The binder, a nanobody, covered a mostly helical surface of the UPF0342 protein SAMN02745249_01401 from Carnobacteriaceae, where aromatic and aliphatic side chains lay among amides and charged groups. All structures and outcomes here were computed predictions, and none was tested by experiment.

Target sequence: MANIYDTANQLEGELREAEQYKALAKAYEEIRADEAASEVLTEFQALQQTLYEKQQAGEEISEEEALQAQNVSGKMTENELTMELMEKERALNQVLNDINGIIMKPVQDIYQG

Starting binder: DVQLVESGGGLVQAGGSLRLSCAASGFTFSFYDVYWGRQAPGKGREWVSGIYWEGGKTAYASSVKGRFTISRDNAKNTLYLQMNNLKPEDTALYYCAKYFFLKPGSDYWGQGTQVTVSS

This is the structural model for those sequences.
């Protein structure tokens, strides 16, 4: 009988070999080696967590938080390394969406998707 | 509740134009990347155009560059796609989506609006 968990583990291995995965990993390592880019990404991650938590709690962001988000967005788009990271992540995200579409097709077929 | 509701689709002849809208609610719209995708019958989803969060930077698939224009109005929580010079191969279900940078694979999609381009 087929073991779908072994197949899933093989997919993980193949994903690690994909050009999009390698490109994202390289872009991230380049950020980690650059102090300015690392600081910008760290600031983004902290803000991201705050906004996520407020969304889950149904809270509105403050005017101060909105201004901070605008400032961090500017820093992220002005830094060449963080822009590269954003572009490489979009490419990998498309691969993941494609794989998910394939995986979900049997379920969609049940509901006449 | 996160919601993305597309509108503005329809039947149009080749060479025509349509403007799609996507009304967003339940999340901080200006902090998310938002994009349009499409799915033609029997095909996988195709990324069409995206607009980065607060920075307003845009990107386009090569198949639509020069013909489609993405924009957003953060005050109205609305994403737009102006589609000009439509071709029969543009026929698809068009959907808007959001994703959170650094969390790939967790995209949220709307239900979509049908665009049909006749020759």
């Amino acid at each position: 009988m087929a073991n779908i968990y072994d197949t899933a583990n093989q997919l993980e291995g193949e994903l690690r070999e994909a050009e999009q995965y390698k490109a994202l990993a390289k872009a991230y390592e380049e950020i980690r080696a650059d102090e300015a880019a690392s600081e910008v990404l760290t600031e983004f991650q902290a803000l991201q967590q705050t906004l996520y938590e407020k969304q889950q709690a149904g809270e509105e962001i403050s005017e101060e938080e909105a201004l901070q988000a605008q400032n961090v967005s500017g820093k992220m788009t002005e830094n060449e390394l963080t822009m590269e990271l954003m572009e490489k992540e979009r490419a990998l995200n498309q691969v993941l969406n494609d794989i998910n579409g394939i995986i979900m097709k049997p379920v969609q077929d049940i509901y006449q998707g | 509740d996160v919601q993305l509701v597309e509108s503005g689709g329809g039947l149009v002849q080749a060479g025509g134009s349509l403007r799609l809208s996507c009304a967003a609610s339940g999340f901080t719209f200006s902090f998310y990347d938002v994009y349009w995708g499409r799915q033609a019958p029997g095909k996988g989803r195709e990324w069409v155009s995206g607009i980065y969060w607060e920075g307003g930077k845009t990107a386009y698939a090569s198949s639509v560059k020069g013909r489609f224009t993405i924009s957003r109005d953060n005050a109205k929580n609305t994403l737009y796609l102006q589609m000009n010079n439509l071709k029969p191969e543009d026929t698809a279900l068009y959907y808007c989506a959001k994703y959170f940078f650094l969390k790939p694979g967790s995209d949220y999609w709307g239900q979509g609006t049908q665009v049909t381009v006749s020759s």

Residues were numbered sequentially along each chain, not by an antibody scheme. Each trial made one swap in the reference, meaning the best binder so far, and was compared with it.

## Trial 1: F101V

Computed against the reference, F101V was flat for binding. In CDR3, valine kept the packing on target F44 and M86 and the backbone hydrogen bond to Q48, but lost M76, L85 and E89. Binder L102 picked up target L85 and E89, which may have compensated. The starting design remained the reference.

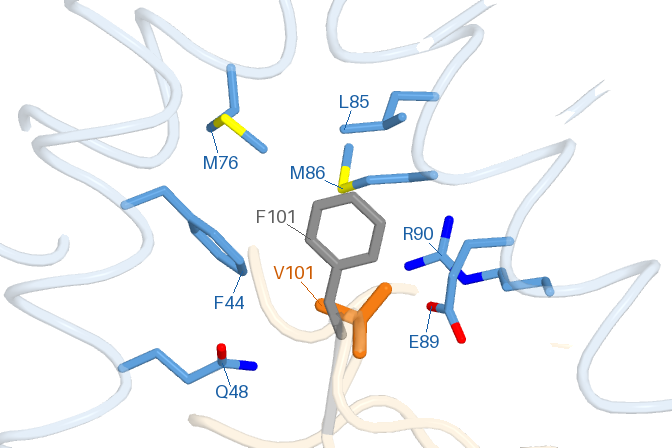
F101V near target F44, Q48 and M86, with the old side chain gray, the new one orange and target residues blue. Here and below, any dashes link polar atoms that lie close in one sampled model; a bond that most other predictions lack is treated as absent in the text.

## Trial 2: F31M

The F31M swap was neutral for predicted affinity. The CDR1 phenylalanine had touched target F44, L47, Q48, L51 and A69, whereas methionine reached only L51. The ring's wider contact apparently added little, and the reference stood.

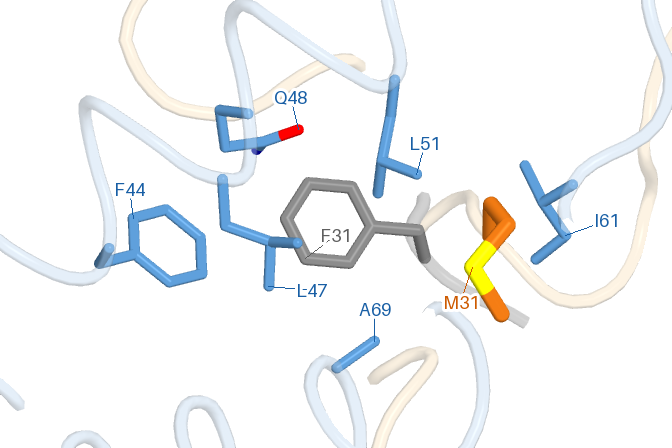
F31M with target F44, L47, Q48, L51 and A69.

## Trial 3: F100E

With F100E, modelled affinity was raised far above that of the reference. Phenylalanine at this CDR3 position had rested against target Q48, and glutamate hydrogen-bonded to it instead. A carboxylate can accept a bond from a glutamine amide, so it probably suited this polar spot better than a nonpolar ring. The swap was carried forward.

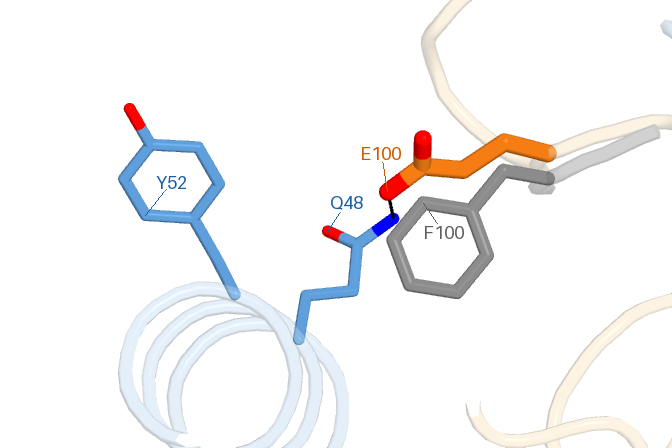
F100E beside target Q48 and Y52.

## Trial 4: F101L

Compared with the new reference, F101L was computed to be negative for binding and was dropped. Leucine held target F44, M86 and the backbone bond to Q48, but gave up L41, M76, L85 and E89. Binder E100 also lost its hydrogen bond to target Q48, suggesting that the ring now helped position its neighbor.

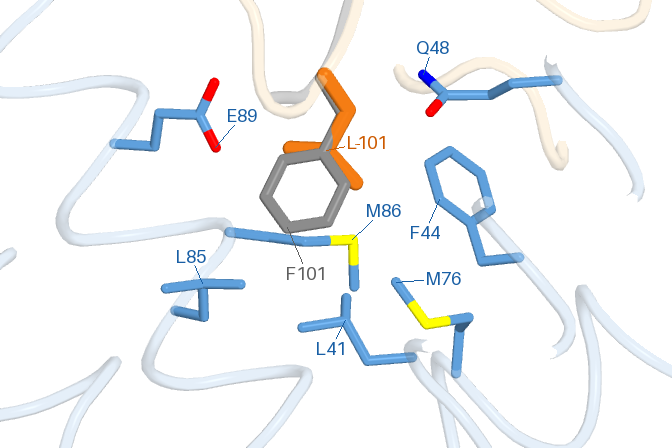
F101L among target L41, F44, M76, L85 and M86.

## Trial 5: Y99K

The Y99K swap sharply reduced predicted affinity and was discarded. The CDR3 tyrosine had hydrogen-bonded to target E89 and lain against E89 and N93. The lysine variant could not be placed reliably on the target, so there were no new contacts to explain the loss.

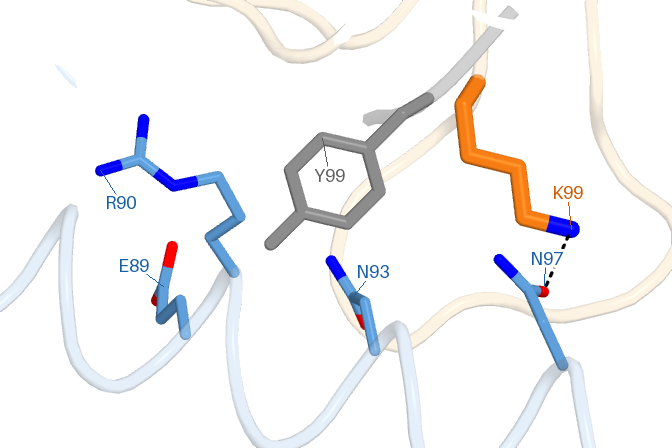
Y99K with target E89, R90, N93 and N97.

## Trial 6: L102T

With L102T, expected affinity fell far below that of the reference, which stayed unchanged. This CDR3 residue kept its backbone bond to target E89 but traded packing on L41, F44 and Q45 for a hydrogen bond to Q48. A hydroxyl is costly to strip of water, and the new bond may not have repaid that cost.

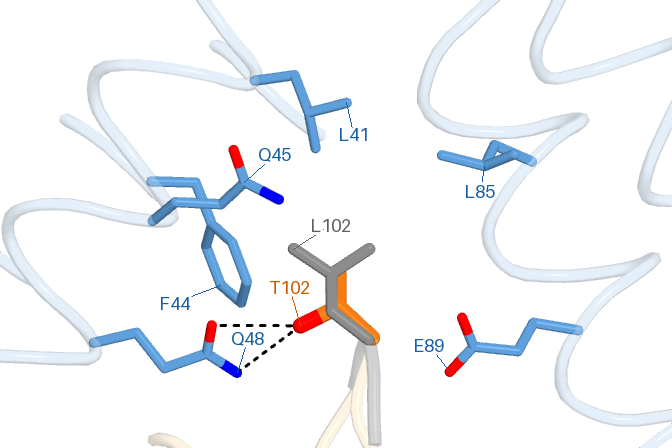
L102T near target L41, F44, Q45, Q48 and E89.

## Trial 7: Y99D

Computed against the reference, Y99D was negative for binding. Aspartate hydrogen-bonded to target N93 but put a negative charge close to E89, the tyrosine's former partner. Repulsion may have contributed, although lysine's larger setback suggested that losing the tyrosine mattered whatever the charge. Tyrosine stayed.

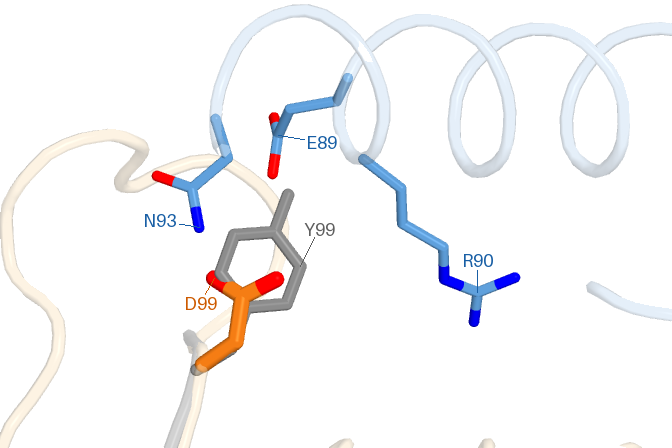
Y99D beside target E89, R90 and N93.

## Trial 8: E54V

The E54V swap enhanced predicted affinity and joined F100E in the reference. In CDR2, glutamate had lain against target S73 and T77, while valine met M76 and M86. Methionines favor nonpolar neighbors, and removing a negative charge with no evident partner beside them probably helped.

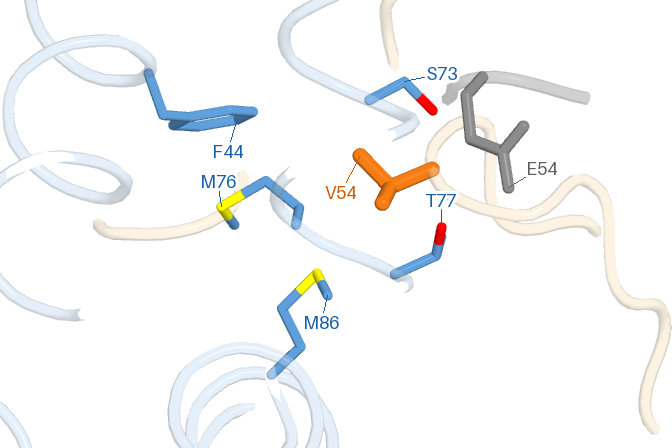
E54V with target S73, M76, T77 and M86.

## Trial 9: W53F

With W53F, modelled affinity was neither raised nor lowered. The CDR2 tryptophan had contacted target F44, L47 and S73; phenylalanine kept F44 and shifted to M76 and M86. One aromatic fit seemed about as good as the other, and tryptophan was retained.

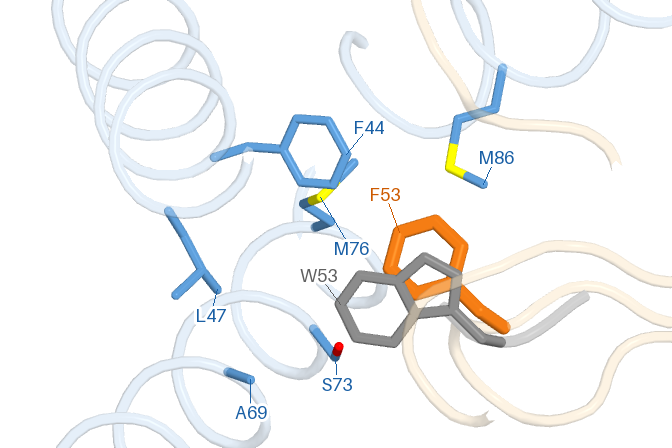
W53F among target F44, L47, S73, M76 and M86.

## Trial 10: F31L

Against the reference, F31L was computed to be flat for binding and was not adopted. Leucine preserved contact with target L51 and A69 while losing I61 and A66. As with methionine, a nonpolar side chain reaching L51 appeared sufficient.

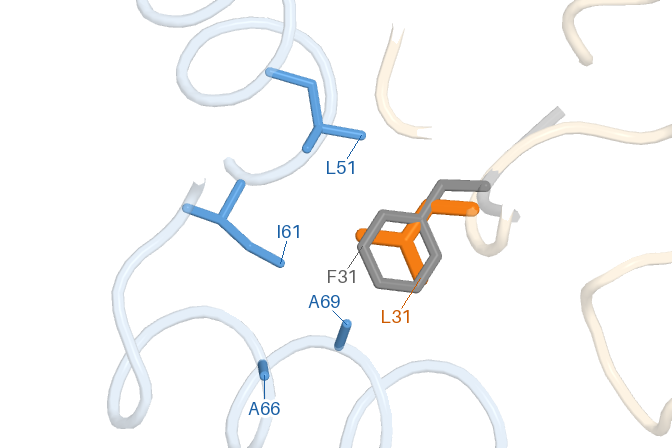
F31L near target L51, I61, A66 and A69.

## Trial 11: F101V

The F101V swap, now made alongside F100E and E54V, reduced predicted affinity and was set aside. Valine lost target L41, M76, L85 and E89, and the bond from binder E100 to target Q48 disappeared, as it had with leucine. The starting design had no such bond to lose, which might explain why it had tolerated the same swap.

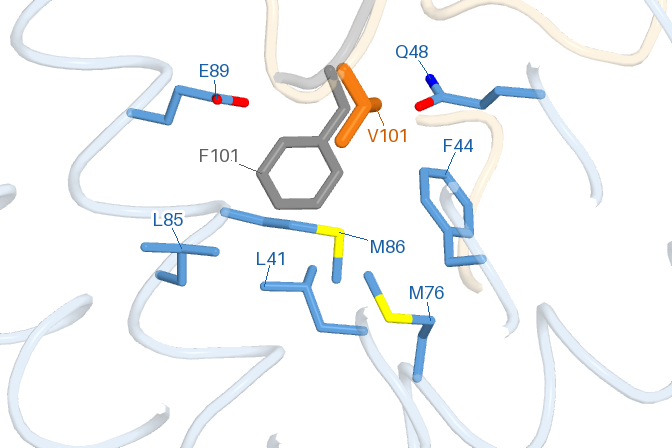
F101V among target L41, F44, Q48, M76 and M86.

## Trial 12: W53H

With W53H, expected affinity was lowered, and the reference stood. Histidine touched only target F44, losing L47 and S73, and binder F31 shifted its contacts. Unlike phenylalanine, this smaller, more polar ring found no replacement packing, a plausible cause of the decline.

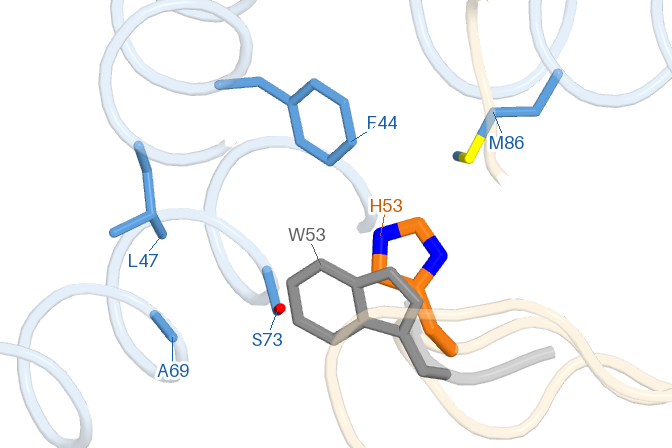
W53H beside target F44, L47 and S73.

## Trial 13: T28N

Computed against the reference, T28N was flat for binding. The CDR1 threonine had only grazed target L51 and I61. Asparagine settled against L51 without adding a hydrogen bond, apparently too small a change to matter, and was not kept.

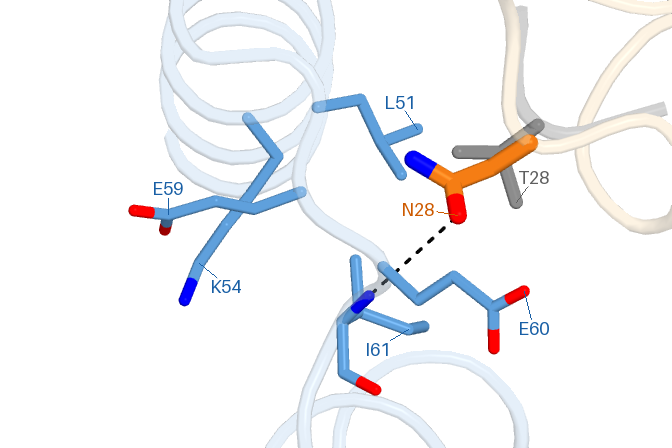
T28N near target L51 and I61.

## Trial 14: P104H

The P104H swap greatly reduced predicted affinity and was rejected. Proline had sat against target E89 and N93; histidine hydrogen-bonded to E89 and touched L96. Binder E100 and F101 both lost their bonds to target Q48. Proline restricts the backbone, so it may have held CDR3 in a shape worth more than the new contacts.

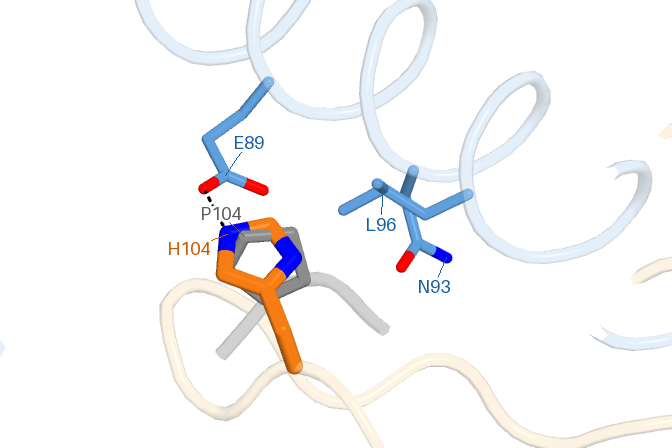
P104H with target E89, N93 and L96.

## Trial 15: V54H

With V54H, modelled affinity stayed level with the reference, which kept valine. Histidine left target M76, retained M86, added T77 and M83, and hydrogen-bonded to R90. Since such different residues performed alike, the earlier gain here probably owed more to removing glutamate than to valine itself.

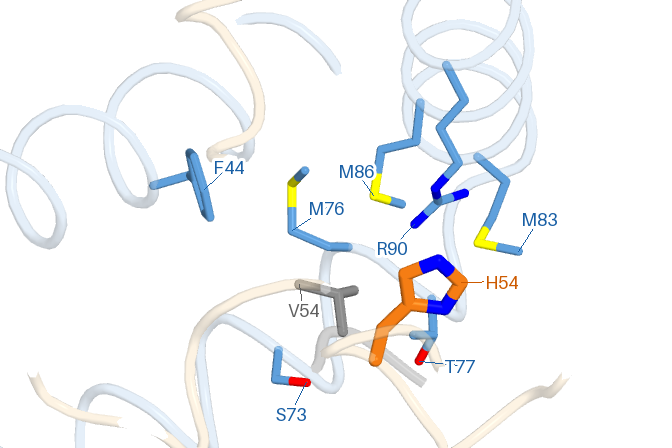
V54H among target M76, T77, M83, M86 and R90.

## Trial 16: L102V

Computed against the reference, L102V was positive for binding and was carried forward. Valine left target L41, F44 and Q45, lost the backbone bond to E89, and lay against target Q48 and Y52 in a shifted pose. Binder V2 and F27 gained target Q55, while binder Y35, Y99 and E100 lost their bonds to target N97, E89 and Q48, respectively. Similarly shaped threonine had fared badly, so the gain may have depended on both a nonpolar side chain and the rearrangement.

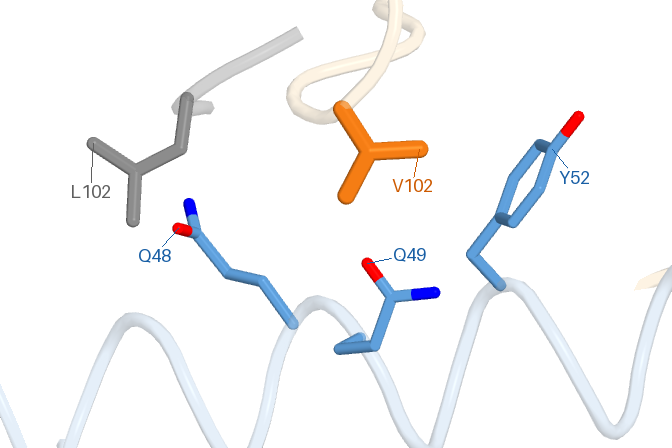
L102V near target Q48, Q49 and Y52, with the old binder laid onto the new pose.

## The resulting design

The best design combined E54V, F100E and L102V, and its predicted binding ranked far above that of the start, with a confidently modelled interface.

Final binder: DVQLVESGGGLVQAGGSLRLSCAASGFTFSFYDVYWGRQAPGKGREWVSGIYWVGGKTAYASSVKGRFTISRDNAKNTLYLQMNNLKPEDTALYYCAKYEFVKPGSDYWGQGTQVTVSS

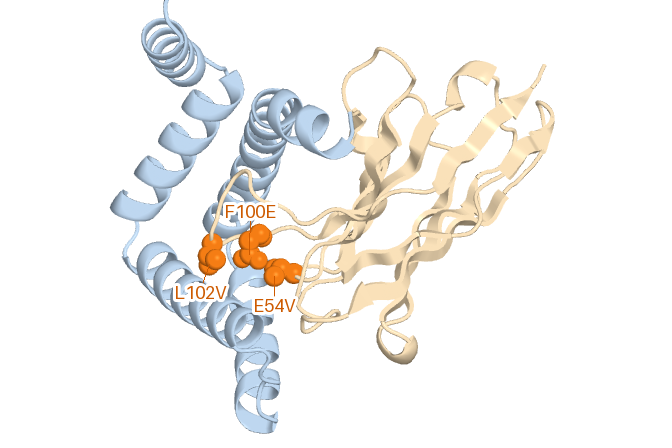
The whole final complex, with the target pale blue, the binder pale orange and side chains that differ from the start as orange spheres.

## What the predictions favored

On the target's nonpolar patches, the predictions favored a hydrophobic residue at binder position 31 against target L51, tryptophan or phenylalanine at 53 against target F44, and valine or histidine at 54 near target M86. In CDR3 they favored tyrosine at 99, glutamate at 100, phenylalanine at 101, valine at 102 and proline at 104, although all but position 102 were tested only before the pose shifted.

Polar contacts completed the final interface. Binder K98, E100 and Y108 hydrogen-bonded to target Q55, binder D107 bonded to target N93 and N97, and binder D33 formed a salt bridge with target R90. Of these binder positions, only 100 was varied.

The predictions disfavored glutamate at binder position 54, either charge at 99, threonine at 102, histidine at 53 or 104, and smaller aliphatic residues at 101 once E100 was present. A new hydrogen bond was not enough by itself, since several variants made one and were still expected to bind less well.